The binder covers a helical face of its target, a DUF982 domain-containing protein from Kaistia, where hydrophobic side chains lie between a cluster of glutamates and an arginine. The binder is a nanobody, and both chains are numbered sequentially, without an antibody numbering scheme.

Target sequence: MAQRPSISPRMLHHFEPVHVWEGIGKHRAISDVERAAEWLLERWPPAFSDTAAHAAARLACLEAWEDSLPAEYARAAFIVAAREAGILVPEEITGRPGRAGRVVPGR

Starting nanobody: DVQLQESGGGLVQAGGSLRLSCAASGSISSFLMVGWWRQAPGKEREFVARILFGPSTRLADSVKGRFTISIDSAENTLALQMNRLKPEDTAVYYCFAADIGNYWGQGTQVTVSS

The two are predicted to dock like this:
Amino acid sequence: MAQRPSISPRMLHHFEPVHVWEGIGKHRAISDVERAAEWLLERWPPAFSDTAAHAAARLACLEAWEDSLPAEYARAAFIVAAREAGILVPEEITGRPGRAGRVVPGR
Amino acid sequence: DVQLQESGGGLVQAGGSLRLSCAASGSISSFLMVGWWRQAPGKEREFVARILFGPSTRLADSVKGRFTISIDSAENTLALQMNRLKPEDTAVYYCFAADIGNYWGQGTQVTVSS
């Protein structure tokens, strides 16, 4: 497929939303690589900005932005870092059901 | 190991302009974020402007409309164009870059006389 002009929408870097706590009782949906990177670099709890999980999430966002990694992998790394930092909103609170039948794939 | 070196600071009269540059030892466009922070005497370091992923820019409210941040790919530098300078812009200006780590330059003094 021929590359579209750079004015194309940034939909290529979108992923299923991840909710993070912004304050008491307030949460924000993060649904793209740019917002995830912004959160990691500008809105992260300082005590957790020096961890391996935080660094891995930053790297995943960079690789996803460069199209070297599907956006879903940056999402997964962001979730790991957000959980470690205590800002990940559980799926029960967002009203989304937990994953069903997603144990080790039939192997 | 990233090294950042600022240049372009100096003394300028209020209403004047300065252009700051930051040279990086690696490719300036390979970072997650690059930007400028500043610190006035007796104050905390504060945000001025940054570029996220190259196309996404953000500036502090206090400098919007007066400052412009850009990457010069040919020179491999980050630039801050500062127009209509005010005495309250007086500070040491630091270049910042981030990938998996955070990197700071040594700073360049900007002094705006009234």
């Amino acid at each position: 497929m021929a590359q579209r002009p750079s004015i194309s929408p940034r939909m290529l870097h979108h992923f299923e939303p991840v909710h993070v706590w912004e304050g008491i009782g307030k949460h924000r949906a993060i649904s793209d690589v740019e917002r995830a990177a912004e959160w990691l670099l500008e809105r992260w709890p300082p005590a957790f900005s020096d961890t391996a999980a935080h660094a891995a999430a930053r790297l995943a966002c960079l690789e996803a932005w460069e199209d070297s990694l599907p956006a879903e992998y940056a999402r997964a790394a962001f979730i790991v870092a957000a959980r470690e930092a205590g800002i990940l909103v559980p799926e029960e609170i967002t009203g989304r059901p937990g994953r069903a039948g997603r144990v080790v794939p039939g192997r | 190991d990233v090294q950042l070196q600022e240049s372009g600071g100096g003394l300028v009269q209020a209403g004047g302009s300065l252009r700051l540059s930051c040279a990086a030892s690696g490719s300036i466009s390979s970072f997650l974020m690059v930007g400028w922070w500043r610190q006035a005497p007796g104050k905390e370091r504060e945000f001025v402007a940054r570029i996220l992923f190259g196309p996404s820019t953000r500036l502090a409210d206090s400098v919007k409309g007066r400052f412009t941040i850009s990457i010069d790919s040919a020179e491999n530098t980050l630039a801050l164009q500062m127009n209509r300078l005010k005495p309250e812009d007086t500070a040491v200006y630091y270049c910042f870059a981030a990938d998996i780590g955070n990197y700071w330059g040594q700073g360049t003094q900007v002094t705006v006389s009234s």

Nothing here was measured: all structures and binding effects are computational predictions.

At the start, the binder's CDR1 rests on the target's L41, R58 and L62. CDR2 meets the target's E34, E38, E42 and W65, while CDR3 lies against its R58 and L59. Each design mutates the working design, meaning the best so far, and is compared with it. Both chains have an R58, so watch which is meant.

The first design combines L32V, L52N, S56L and A98P. The original L32 packs against target L41, R58 and L62, L52 against target E34 and E38, S56 hydrogen-bonds to target E34, and A98 grazes target L41 and R58. Swap these in and the binder is predicted to end up much weaker. No reliable pose emerges, and with all three loops altered, no single mutation can be blamed.

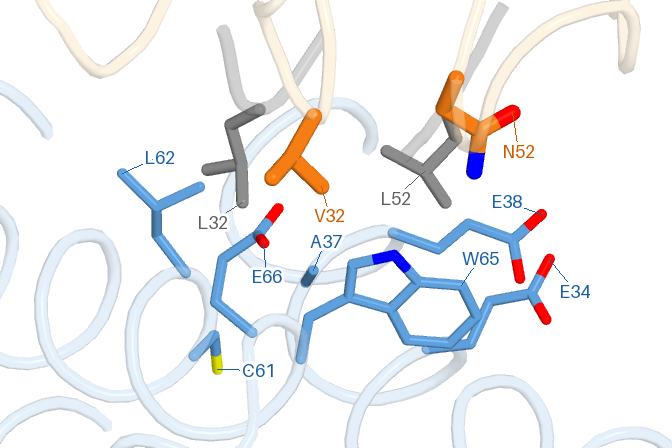
L32V and L52N near target E34, E38 and L62, with old side chains gray, new ones orange and target residues blue. The close-ups each come from a single predicted structure, whose polar contacts are dashed; only those that persist from model to model count as bonds in the text.

Next come G54S, I100V and N102D. G54 has no steady contact, I100 rests on target L59, and N102 hydrogen-bonds to target R58. The predicted result is parity with the working design. V100 keeps that packing and adds a backbone hydrogen bond to target R58, with which D102 forms a salt bridge, while S54 finds no steady partner. New contacts need not bring a net gain.

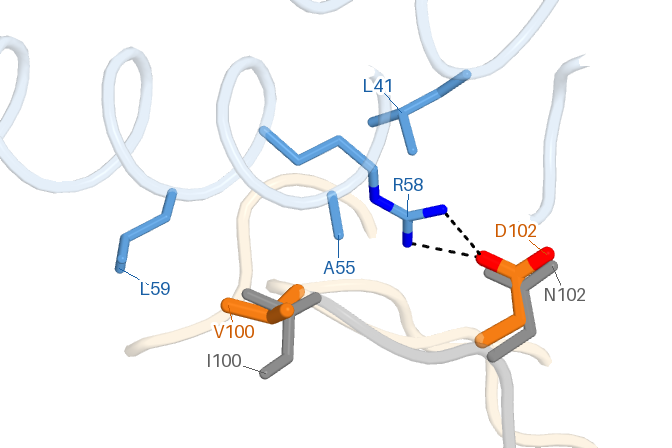
I100V and N102D with target A55, R58 and L59.

I100V is then tried with S30G and D99S. S30 brushes target L62, the D99 backbone hydrogen-bonds to target R58, and I100 again starts on target L59. In this binder, the combination boosts predicted binding, and it becomes the working design. G30 and S99 keep the old contacts, while V100 packs on target A55 as well as L59 and bonds to target R58 through its backbone. The shorter side chain may seat CDR3 better, but I100V was also in the preceding tie, so the credit stays with the group.

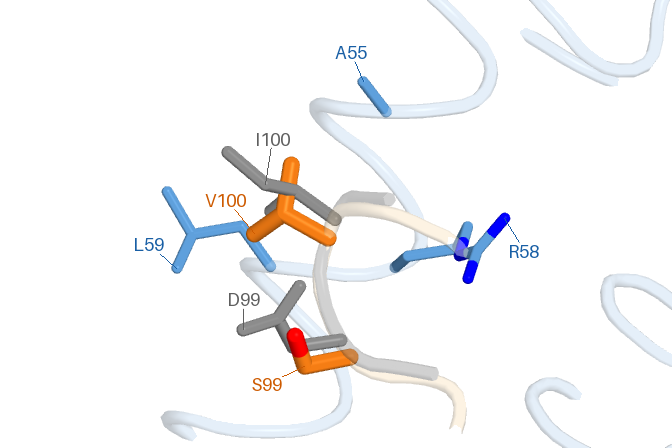
I100V and D99S beside target A55, R58 and L59.

Now consider L52E, P55N, S99T and N102S. L52 lies on target E34 and E38, P55 skims target R10, and the S99 backbone and N102 hydrogen-bond to target R58. The resulting complex is likely far looser, and its pose is uncertain. A glutamate among the target's glutamates could be repelled, although it is not tested alone.

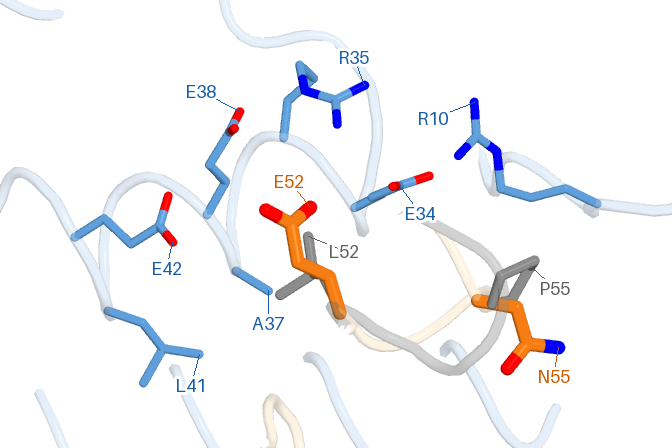
L52E and P55N, laid onto the earlier pose, near target R10, E34 and E38.

Another design carries L32F, L52I and G101Y. L32 nestles among target L41, R58, C61 and L62, L52 contacts target E34 and E38, and the G101 backbone bonds to target R58. Introduced together, they produce a large predicted loss. The model cannot place the binder confidently. Added bulk or altered branching may disturb the fit.

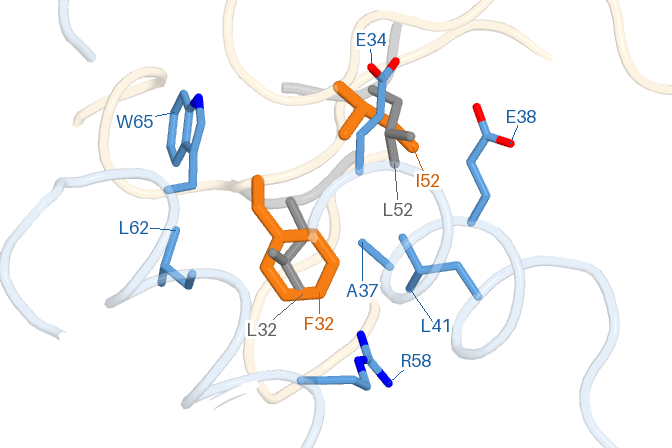
L32F and L52I with target E38, L41, R58 and L62.

L52K, F53S, S56Y and R58Y all fall in CDR2. L52 and S56 meet target E34, with L52 also on E38; F53 covers target V33, E34, A37 and W65; and binder R58 pairs with target E42. With these swaps the binder is expected to be much weaker. It has no dependable pose, plausibly because a hydrophobic contact and a salt bridge are removed together.

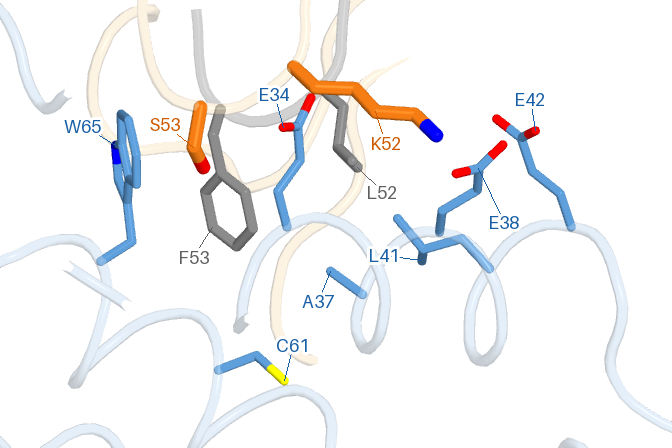
L52K and F53S near target E34, E38 and W65.

The next set is F53W, P55R, S56D and S99N, replacing the ring beside target W65, the light touch on target R10, the hydrogen bond to target E34 and a residue whose backbone holds target R58. The prediction is a loss relative to the working design. W53 and N99 keep their predecessors' partners, R55 packs on target R10, and D56 pairs with target R35. However, L32 leaves target C61 and L52 leaves target E34, so the new contacts may come at the expense of packing nearby.

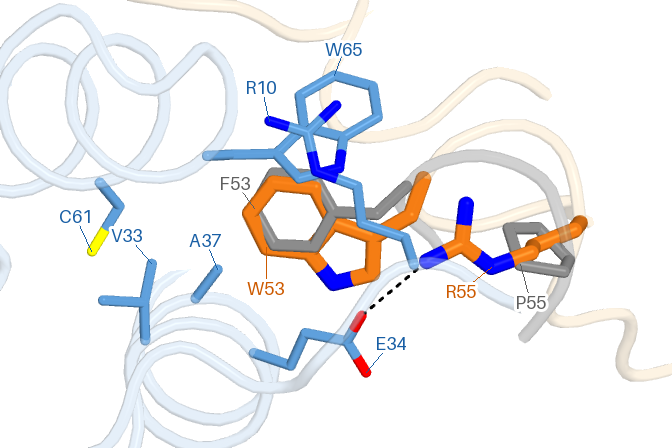
F53W and P55R with target R10, V33, A37 and W65.

G30A, F53A, S56H and R58I follow. G30 grazes target L62, F53 packs around target A37 and W65, S56 bonds to target E34, and binder R58 bridges to target E42. This combination sharply reduces predicted binding and leaves no trustworthy pose. Again a very small residue at binder position 53 coincides with loss of the binder's R58, so their effects cannot be separated.

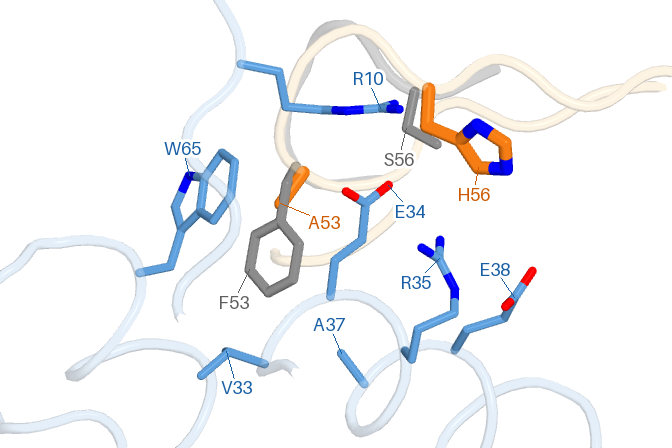
F53A and S56H, laid onto the earlier pose, near target E34, A37 and W65.

L52M alone changes the leucine lying against target E34 and E38. The complex is likely looser than with the working design. Methionine keeps target E38 but trades E34 for A37. Since both side chains are hydrophobic, leucine's particular shape probably matters here.

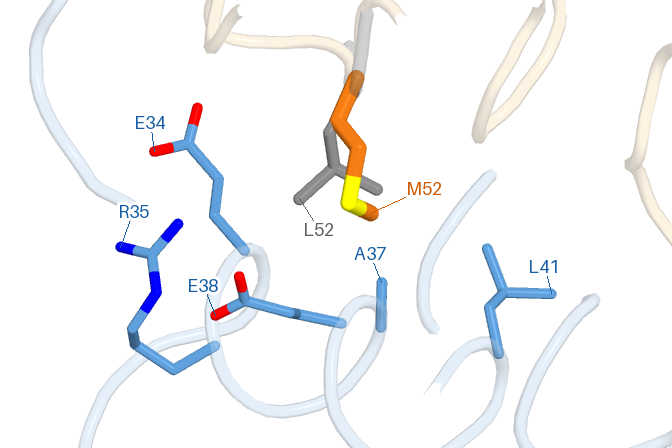
L52M with target E34, A37 and E38.

F53I, also alone, replaces the ring covering target V33, E34, A37 and W65. Introduced into the working design, it produces a predicted gain and is carried forward. Isoleucine gives up target V33 but keeps the rest. A compact hydrophobic side chain may fit beside target W65 more comfortably than a ring, even while touching less.

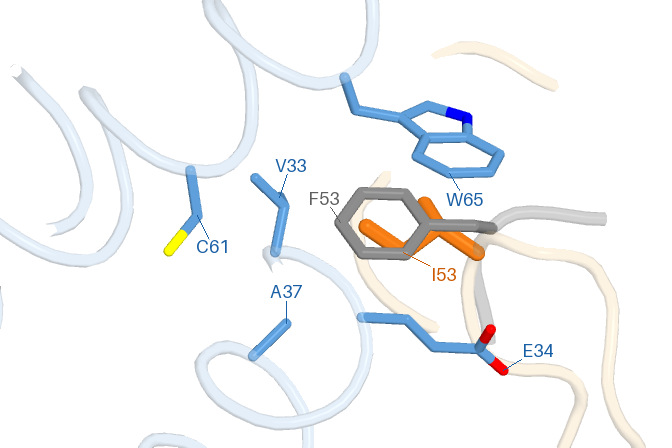
F53I with target V33, E34, A37 and W65.

The reversal, I53F, comes with G54Y and S99T. I53 packs on target E34, A37 and W65, G54 brushes target E34 and W65, and the S99 backbone holds target R58. Make these swaps and the modelled binder ends up weaker. F53 spreads onto target V33, C61 and L62, Y54 only skims target W65, and T99 keeps the backbone bond. Undoing F53I could be enough to explain the loss.

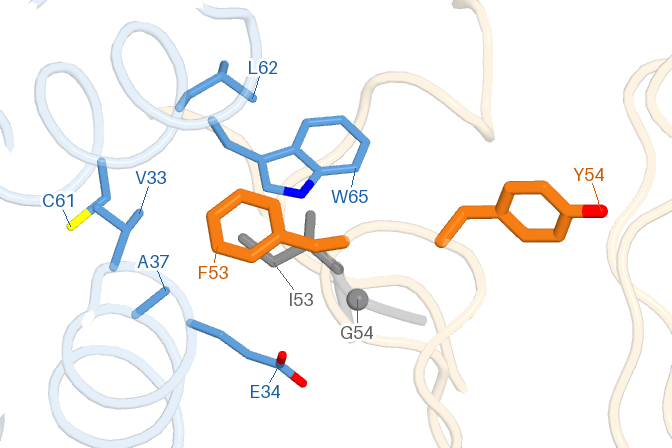
I53F and G54Y near target V33, C61, L62 and W65.

I53F is next paired with G30S and S99N. Beforehand, I53 sits against target E34, A37 and W65, G30 grazes target L62 and E66, and S99 bonds to target R58. The computed result is a loss. Contacts hardly change beyond F53 reaching target V33, which again fits a preference for isoleucine without isolating it.

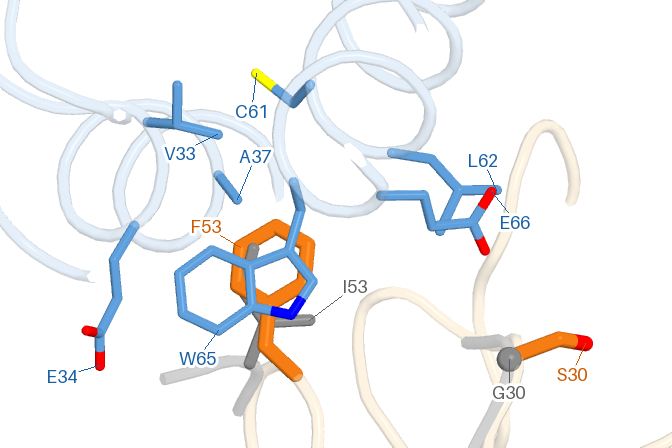
I53F and G30S with target L62, W65 and E66.

N102D by itself puts a charge on the residue that hydrogen-bonds to target R58. In this binder, it does not appreciably alter predicted binding, and the working design stays. A salt bridge forms, but its benefit may be offset by the cost of stripping water from the charged groups.

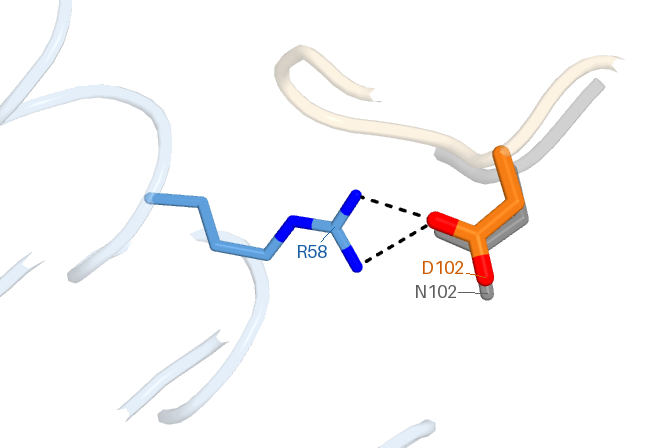
N102D beside target R58.

N102D then joins G30L, R50K and L52K. N102 bonds to target R58, G30 lies near target L62 and E66, R50 bridges target E38 and E42, and L52 packs on target A37 and E38. This complex is likely looser. The binder shifts: L30 meets target E66, D102 pairs with target R58, K52 pairs with target E38 and E42, and K50 keeps only E42. Meanwhile I53, S56 and binder R58 lose target A37, E34 and E42, respectively. The lysine at 52 seems to displace existing interactions while making its own.

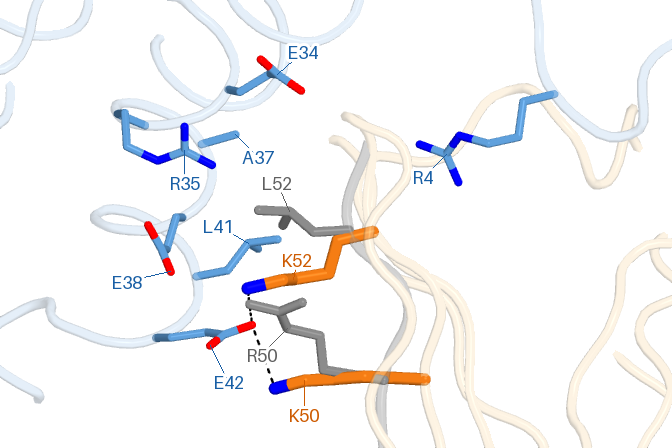
L52K and R50K with target E34, E38 and E42.

Another design brings together I53F, G54S and G101R. I53 packs beside target W65, G54 lightly touches target E34 and W65, and the G101 backbone bonds to target R58. They produce a loss in predicted binding. S54 hydrogen-bonds to target E34 and packs on it and W65, and R101 keeps the backbone bond, but A98 loses target L41. The returning phenylalanine, or a positive charge near target R58, may outweigh what serine adds.

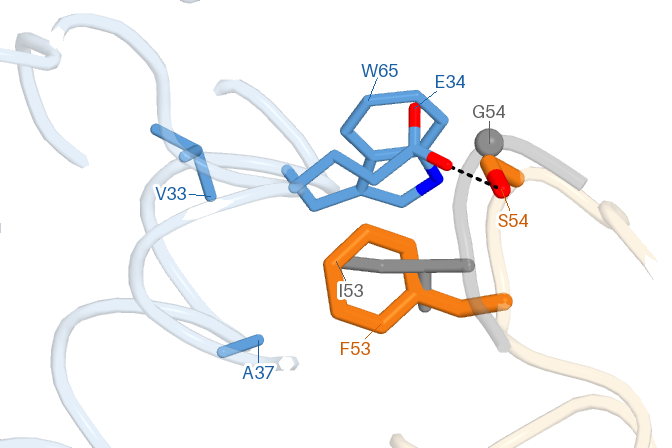
I53F and G54S with target V33, E34, A37 and W65.

In M33A, G54Y and G101F, a methionine packed on target L41 and E42 shrinks, while rings replace the glycines near target W65 and R58. The binder is predicted to end up far weaker, with no convincing pose. Lost cover over target L41 is one possible cause, and crowding by the rings is another.

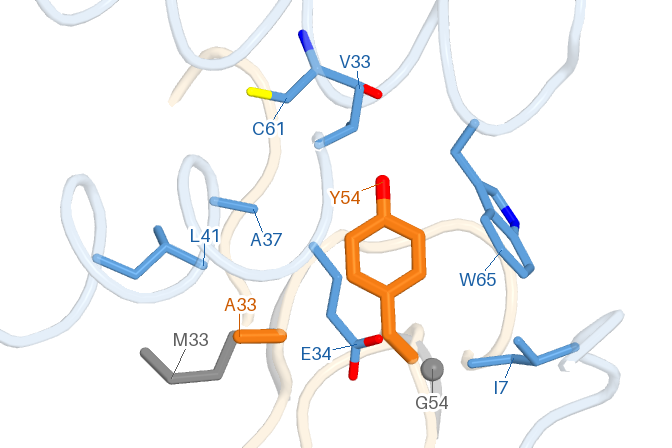
G54Y and M33A near target E34, L41 and W65.

L32F alone enlarges the leucine enclosed by target L41, R58, C61 and L62. The predicted result is a large loss, and no reliable pose remains. This space probably fits leucine too closely to admit a ring. The mutation could by itself account for the earlier loss with L52I and G101Y.

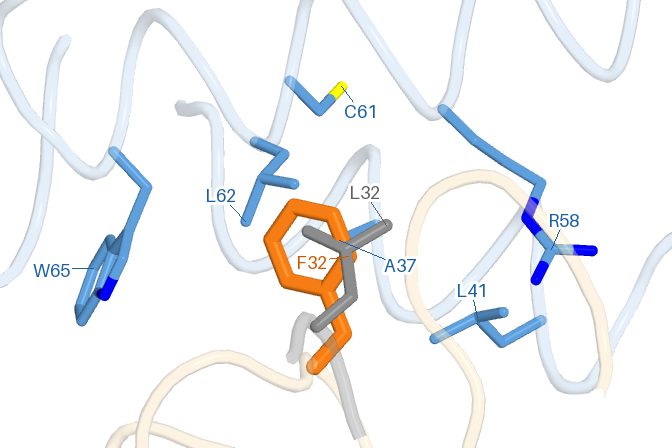
L32F among target L41, R58, C61 and L62.

Now take G54S, P55R, G101Y and N102D. G54 skims target E34 and W65, P55 has no steady partner, and the G101 backbone and N102 hydrogen-bond to target R58. Together they boost predicted binding, and all are kept. S54 hydrogen-bonds to target E34 and packs on it and W65, Y101 retains the backbone bond, D102 forms its salt bridge, and R55 has no steady contact. I53 loses target A37 and S56 loses target E34. Serine next to isoleucine may suit this spot, but the gain cannot be assigned to one mutation.

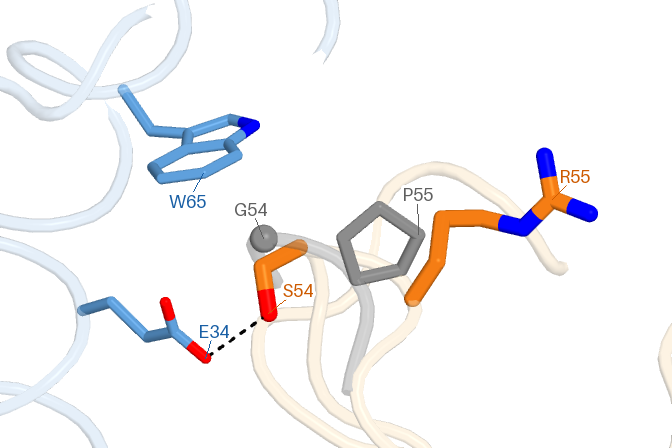
G54S and P55R with target E34 and W65.

That design is the best overall, with a confidently modelled interface and much better predicted binding than the start. It carries S30G, F53I, G54S, P55R, D99S, I100V, G101Y and N102D.

Final nanobody: DVQLQESGGGLVQAGGSLRLSCAASGSISGFLMVGWWRQAPGKEREFVARILISRSTRLADSVKGRFTISIDSAENTLALQMNRLKPEDTAVYYCFAASVYDYWGQGTQVTVSS

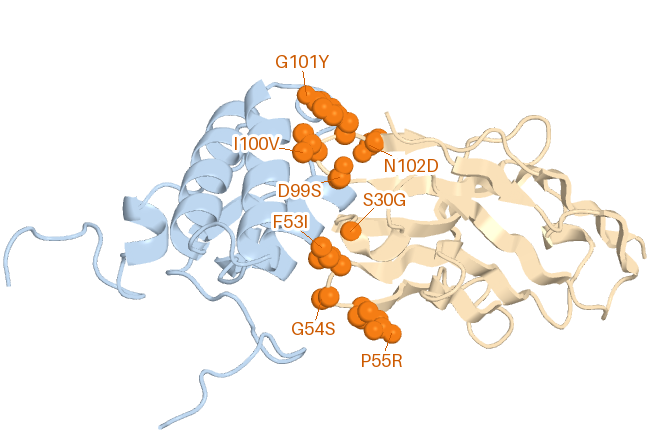
The final complex, with the target pale blue, the binder pale orange and side chains that differ from the start as orange spheres.

The predictions favor closely fitted hydrophobic side chains on this target. The clearest cases are binder L32 among target L41, C61 and L62, L52 against target E38, and I53 against target W65, each supported by a single-mutation comparison. Binder M33 on target L41 and V100 on target A55 and L59 extend that packing, on less direct evidence.

Around it, the favored design answers the target's glutamates with binder R50 and R58 and a small hydrogen-bonding serine at 54. It holds target R58 through the backbone of binder residues 99 to 101, with asparagine or aspartate serving about equally at 102. The predictions argue against rings at binder positions 32 and 53 and against replacing L52, and, more tentatively, against shrinking M33, cutting position 53 down to alanine or serine, or removing either of those binder arginines. An extra salt bridge or a broader contact is not, by itself, a reason to expect tighter binding.